Interviewer: The target is a fibronectin type-III domain of human Tenascin-R: SPRDLMVTASSETSISLIWTKASGPIDHYRITFTPSSGIASEVTVPKDRTSYTLTDLEPGAEYIISVTAERGRQQSLESTVDAFTGFRPI

The starting minibinder is: SRREYYRRRIAYYRRIFAALRRRLRRAQQRRARQRQQGQQNEERREWDELREFLLRRQIRQLEREYADFLRHMRANA

A model of the two together, with the target as the first chain:
């Protein structure tokens, strides 16, 4: 399963992520990201990636972000992090 | 109103600082426990060091942003 999901950078509308690759064969990763007052969104990331940048996010918002590895109908345990988009004054 | 906007941004910064500092403390505690227990997987150690480095960098960046915001707020008082 993917472990150690971490935020490497953020902007007003983006959050960049890395994680430890899953052990064993997988089909892909799935990233779920949920603003604190909204509905979850998700993206699918190819199995050979361990980084991804979420874009088109709301500024000044808190997100709960999870990554899982999927193989067929099997899904790994999640790795989860809280992340924040910024207000960039001036 | 502008005053309400400023209050919301200050509260937001305080919340983020608290969250990032909590995560840094937990990461530091995890590494200390691993060293005490002889946990020594080199890959795990490198990831733990990276986690602390990224958290410290995020805190420093947030400190700079907050300082800039306070200067903006004072100039527009």
């Amino acid at each position: 399963s993917p472990r150690d999901l971490m935020v490497t950078a953020s902007s007003e509308t983006s959050i960049s992520l890395i994680w430890t690759k899953a052990s064993g064969p997988i089909d892909h990763y799935r990233i779920t990201f949920t603003p604190s007052s909204g509905i979850a969104s998700e993206v699918t990331v190819p199995k050979d990636r361990t980084s991804y940048t979420l874009t088109d996010l709301e500024p000044g918002a808190e997100y709960i972000i999870s990554v899982t590895a999927e193989r067929g109908r099997q899904q790994s345990l999640e790795s989860t992090v809280d992340a924040f988009t910024g207000f960039r004054p001036i | 109103s502008r005053r309400e906007y400023y209050r919301r941004r200050i509260a937001y910064y305080r919340r983020i600082f608290a969250a990032l500092r909590r995560r840094l403390r937990r990461a530091q505690q995890r590494r200390a426990r691993q060293r005490q227990q002889g946990q020594q997987n080199e890959e795990r150690r490198e990831w733990d060091e990276l986690r602390e480095f990224l958290l410290r960098r995020q805190i420093r960046q947030l400190e700079r942003e907050y300082a800039d915001f306070l200067r903006h707020m004072r100039a527009n008082a």

Designer: All structures and outcomes here are computed predictions about the interface, not measurements.

Interviewer: The binder's E65, in helix 2, has no steady target contact. Can E65M be regarded as beneficial for predicted binding?

Designer: No, it is inconsequential, and the parent sequence stays. M65 rests against target S11 and G86, while binder Y13 and Q61 gain contacts too. These additions bring no evident advantage.

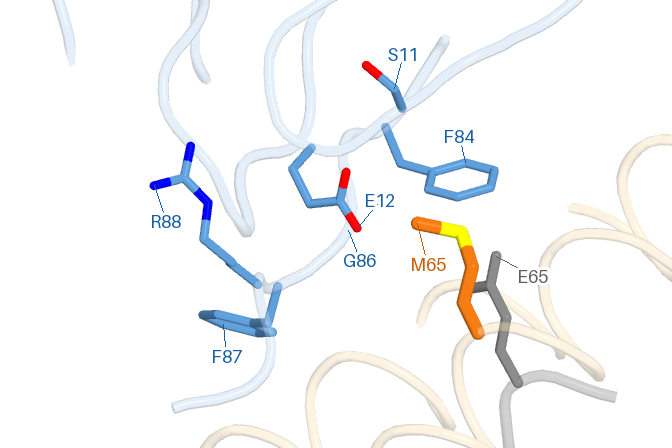
E65M, with the old side chain gray, the new one orange, and target residues including S11, G86 and F87 blue. Here and below, any dashes link polar atoms that lie close in one sampled model; the description keeps to bonds found in a majority of the models.

Interviewer: Binder Q58, in helix 2, hydrogen-bonds to the backbone of target V7. How does Q58A affect binding strength?

Designer: Predicted strength is unaffected, so Q58 stays. Alanine makes no steady contact, suggesting that the hydrogen bond contributes little.

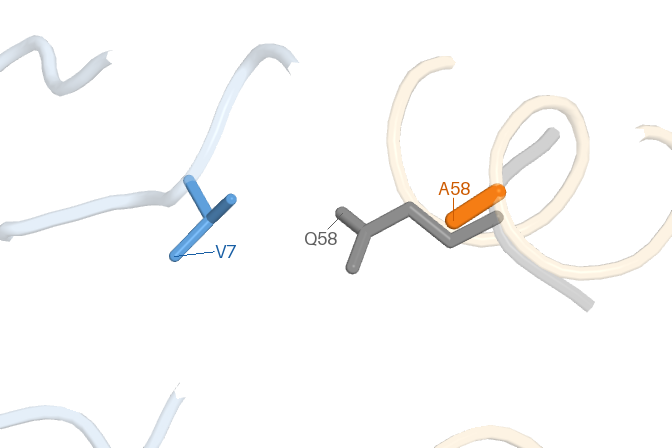
Q58A beside target V7.

Interviewer: W47, in helix 2, lies against target M6, I18, W19 and T20. Does the W47I design bind more tightly than the parent sequence?

Designer: Yes, it is predicted to bind more tightly, and W47I is carried forward. Isoleucine touches only target D4, so the contacts don't explain the gain. Perhaps a smaller side chain lets the helix settle better.

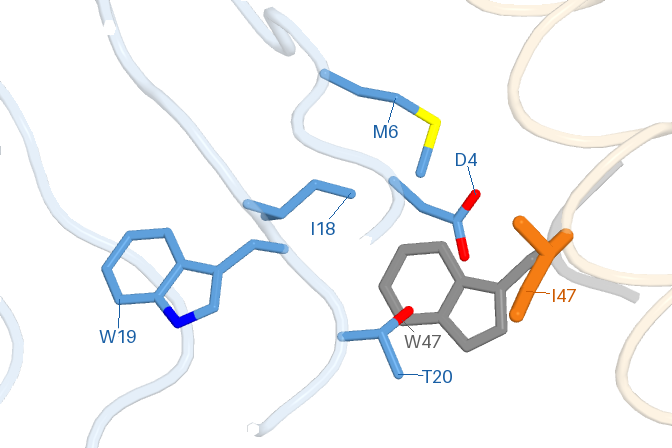
W47I with target D4, M6, I18, W19 and T20.

Interviewer: L20, in helix 1, makes no lasting target contact. Does binding rise after L20T?

Designer: No, predicted binding falls, so leucine stays. Threonine makes no steady contact either, and binder Y12, R15 and Q58 lose interactions with target A61, E62 and V7, respectively. A small polar residue may support the helices less well.

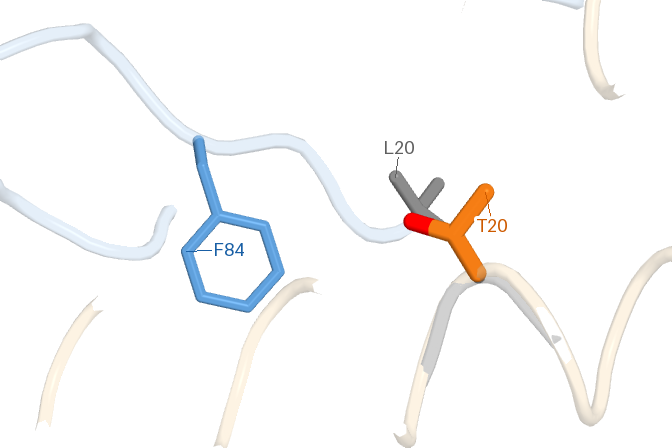
L20T near target F84.

Interviewer: L54, in helix 2, sits against target M6 and T8. Will L54V let the binder engage more strongly?

Designer: No, less strongly in the model, and it is dropped. Valine only grazes target V7 and T8, and binder Q58 loses its packing against V7. Valine is probably too short to fill leucine's space.

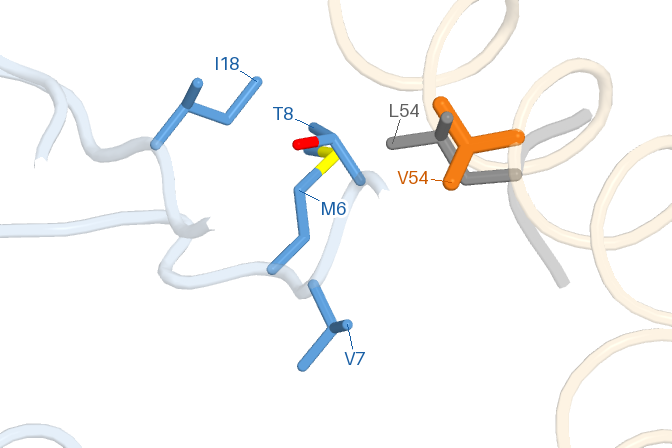
L54V with target M6, V7 and T8.

Interviewer: E42, in helix 2, has no regular partner on the target. Is E42P beneficial for engagement?

Designer: No, it is predicted to be inconsequential and is not kept. Proline also finds no partner, and binder Q58 stops packing against target V7. Proline often disrupts helices, but may be tolerated near this one's start.

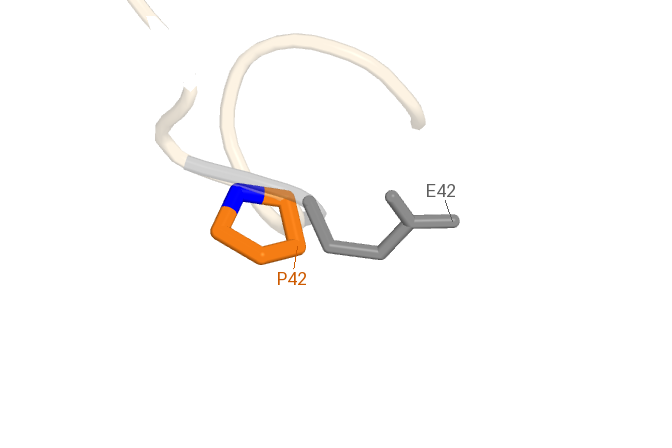
E42P, with no target residue close enough to draw.

Interviewer: In helix 1, Y6 lacks steady contact, and I16 touches target F84. Y12 meets target G60, A61 and F87 and hydrogen-bonds to the A61 and T85 backbones. What is the combined impact of Y6E, Y12S and I16M?

Designer: Predicted binding strength increases, and all three enter the parent sequence. E6 has no steady contact, S12 keeps only target F87, and M16 spans F84 and F87. Flexible methionine may suit those two rings, but no substitution can be credited alone.

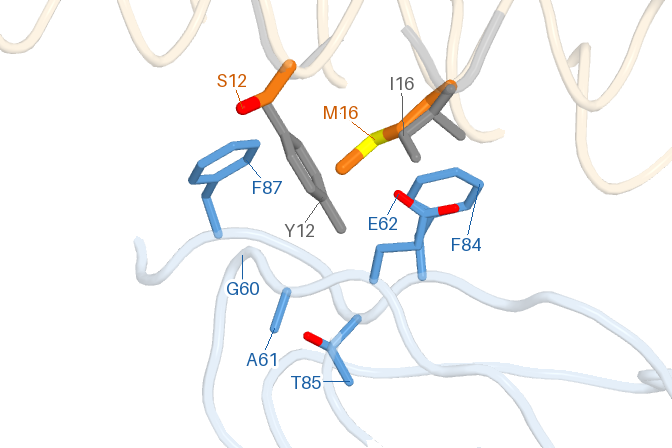
Y12S and I16M with target G60, A61, F84, T85 and F87.

Interviewer: Binder Q58 now both touches target V7 and hydrogen-bonds to its backbone. Does the Q58N design bind more tightly?

Designer: No, just as tightly by prediction, so glutamine remains. The shorter asparagine keeps the hydrogen bond and gives up the packing, which appears dispensable.

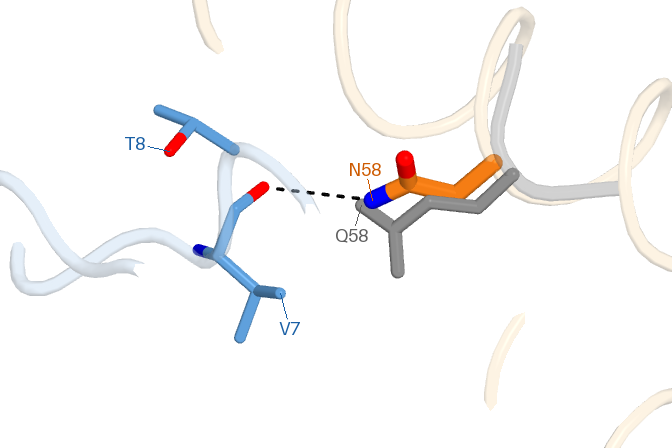
Q58N beside target V7 and T8.

Interviewer: F69, in helix 2, leans on target I90. Does binding rise after F69Y?

Designer: No, computed binding stays flat, and F69 is retained. Tyrosine only brushes I90, so close packing here may matter little.

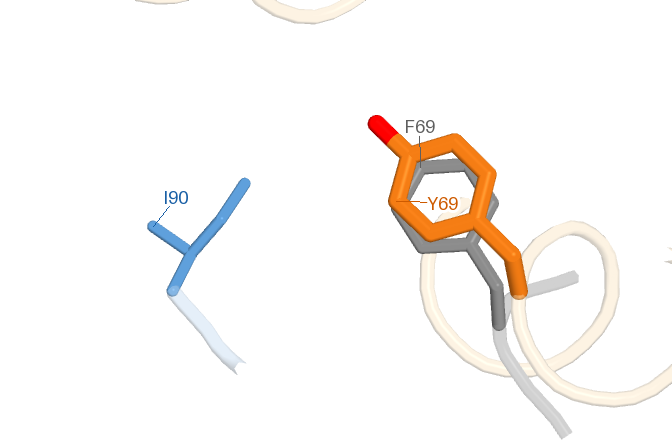
F69Y beside target I90.

Interviewer: Binder S12 touches target F87, while R33 in helix 1 and E46 in helix 2 lack steady contacts. Will S12E, R33Q and E46A together strengthen engagement?

Designer: No, the design is expected to engage less strongly, and all three are dropped. E12 still touches F87, and the other two gain no partners. A charge beside that nonpolar ring may be unfavorable, but the effects cannot be separated.

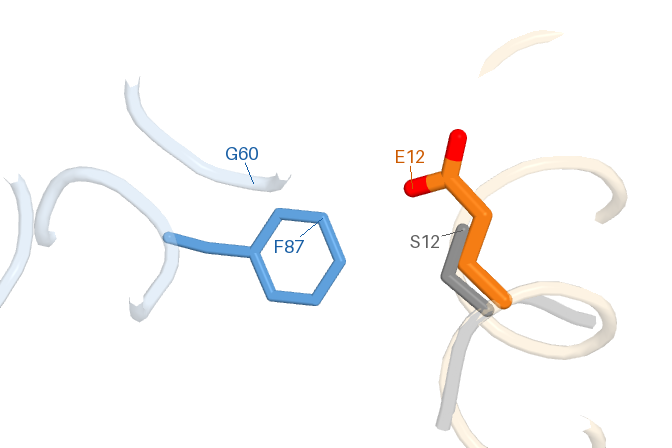
S12E with target G60 and F87.

Interviewer: Back at binder Q58, with its packing and hydrogen bond to target V7, can Q58E be regarded as beneficial?

Designer: No, it is inconsequential for predicted binding and is set aside. Glutamate scarcely reaches V7, and binder R23 loses its salt bridge to target D82. Together with alanine and asparagine, this suggests a tolerant position.

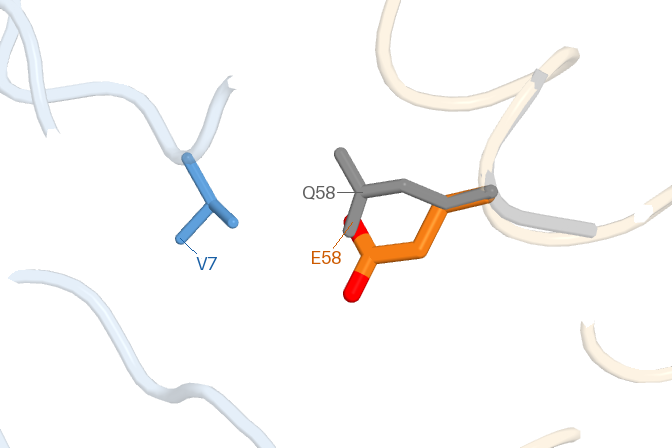
Q58E beside target V7.

Interviewer: In the parent sequence, R23 in helix 1 makes that salt bridge to target D82 and touches V81. What does R23Q do to binding strength?

Designer: Modelled strength increases, and R23Q is kept. Glutamine hydrogen-bonds to the D82 backbone, and binder L20 now meets target F84. The shorter, neutral side chain may seat helix 1 more snugly, outweighing the lost charge pair.

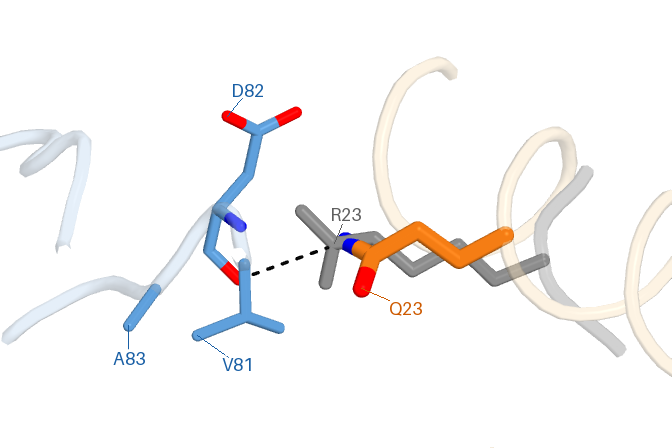
R23Q with target V81, D82 and A83.

Interviewer: H72, in helix 2, rests on target I90. Does the H72F design bind more tightly than the parent sequence?

Designer: No, just as tightly in the prediction, so histidine stays. Phenylalanine also rests on I90, and either ring seems sufficient.

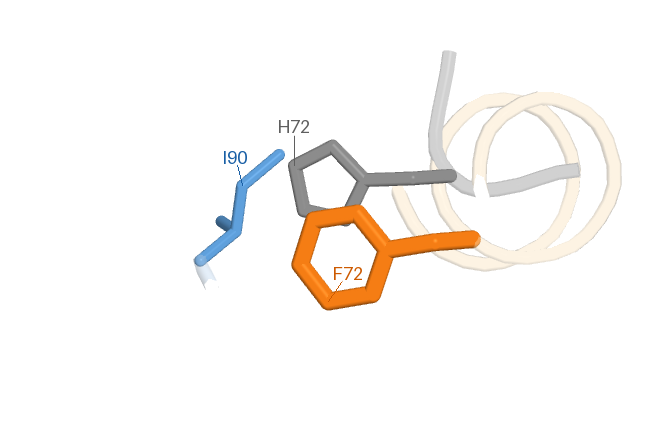
H72F beside target I90.

Interviewer: R9, in helix 1, lies against target F87. Does binding rise after R9L?

Designer: No, it is predicted to fall, and arginine remains. Leucine still touches F87, but binder H72 loses target I90. Arginine's length and flat, charged tip may suit the aromatic ring better and help position this end of the binder.

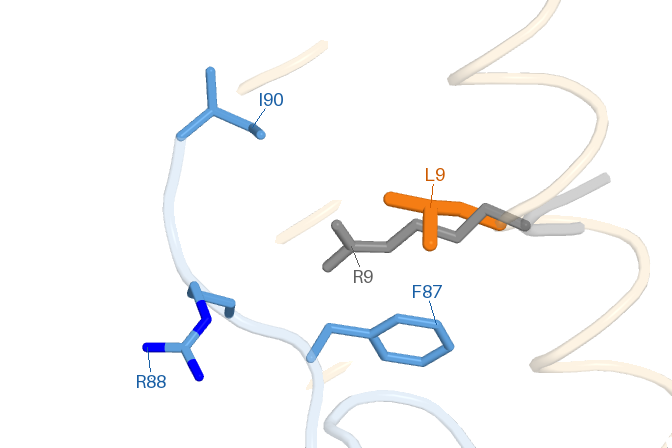
R9L with target F87, R88 and I90.

Interviewer: Binder E65 now just grazes target G86. Will E65D let the binder engage more strongly?

Designer: No, about as strongly by computation, so E65 stays. The shorter aspartate has no steady contact. Since methionine also makes no difference, this position probably contributes little.

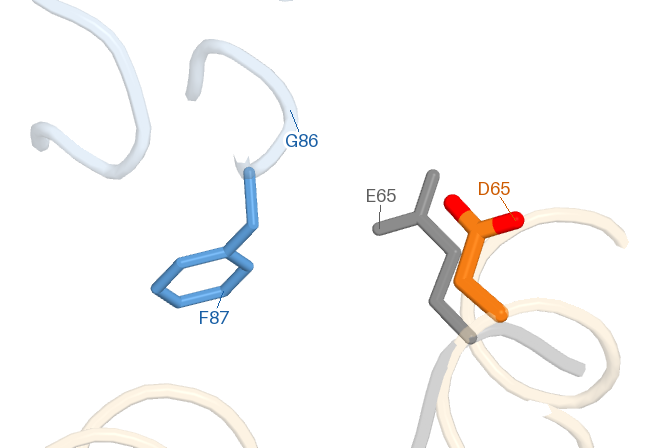
E65D near target G86 and F87.

Interviewer: Binder L20 now sits against target F84. Is L20I beneficial for engagement?

Designer: No, the predicted effect is inconsequential, and leucine is retained. Isoleucine keeps the F84 contact. It branches near the backbone as threonine does, so threonine's cost may reflect polarity or size, though the parent sequences differ.

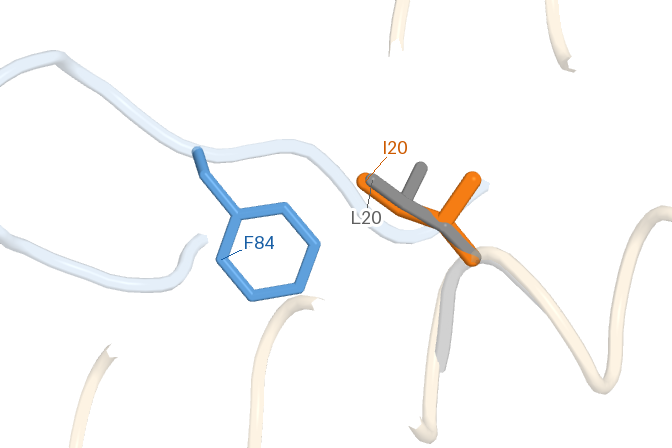
L20I beside target F84.

Interviewer: Binder L54 still contacts target M6 and T8. What is the impact of L54T?

Designer: Predicted binding strength decreases, so L54 stays. Threonine loses both contacts and only skims target V7. Like valine, it is short and branched near the backbone, which points to a need for leucine's reach.

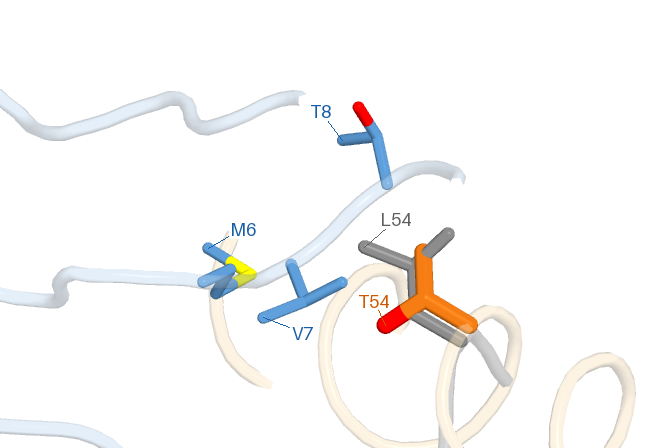
L54T with target M6, V7 and T8.

Interviewer: A19, in helix 1, touches target F84. Does the A19S design bind more tightly than the parent sequence?

Designer: Yes, more tightly according to the prediction, and A19S is carried forward. Serine still fits against F84. It shows no new hydrogen bond to the target, so the contacts leave the gain unexplained.

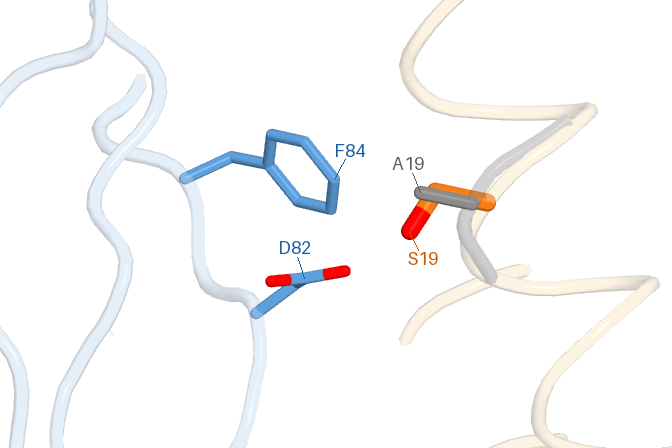
A19S with target D82 and F84.

Interviewer: Which design is best overall?

Designer: The one combining Y6E, Y12S, I16M, A19S, R23Q and W47I, predicted to bind far better than the start, with a confidently modelled interface: SRREYERRRIASYRRMFASLRRQLRRAQQRRARQRQQGQQNEERREIDELREFLLRRQIRQLEREYADFLRHMRANA

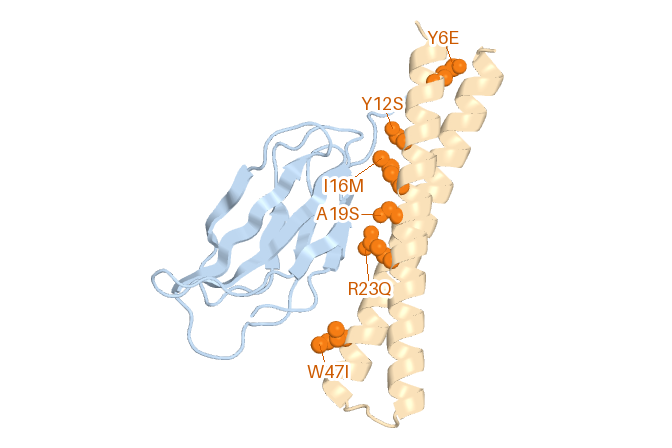
The final complex, with the target pale blue, the binder pale orange, and side chains that differ from the start as orange spheres.

Interviewer: What does this target want from a binder?

Designer: The predictions favor covering target F84 and F87 with helix 1. Binder R9, S12 and Y13 meet F87, a small S19 and a nonpolar leucine or isoleucine at 20 meet F84, and M16 spans both, although S12 and M16 are supported only as part of a group. Alongside them, binder R15 pairs with target E62, and a neutral glutamine at 23 bonds to the backbone of target D82.

On helix 2, they favor leucine at 54 against target M6 and T8, and isoleucine over bulky tryptophan at 47. Binder L50 and R51 also cover target M6, R44 and R51 pair with target D4, and R57 bonds to the backbone of target T8, though no substitution probes those four. Binder positions 42, 58, 65, 69 and 72 tolerate the substitutions tried without benefiting.

The predictions disfavor short, branched side chains at binder position 54, threonine at 20, leucine at 9, and the combination of S12E, R33Q and E46A. Overall, they appear to favor side chains that fit well around target M6, F84 and F87 over ones that simply add contacts.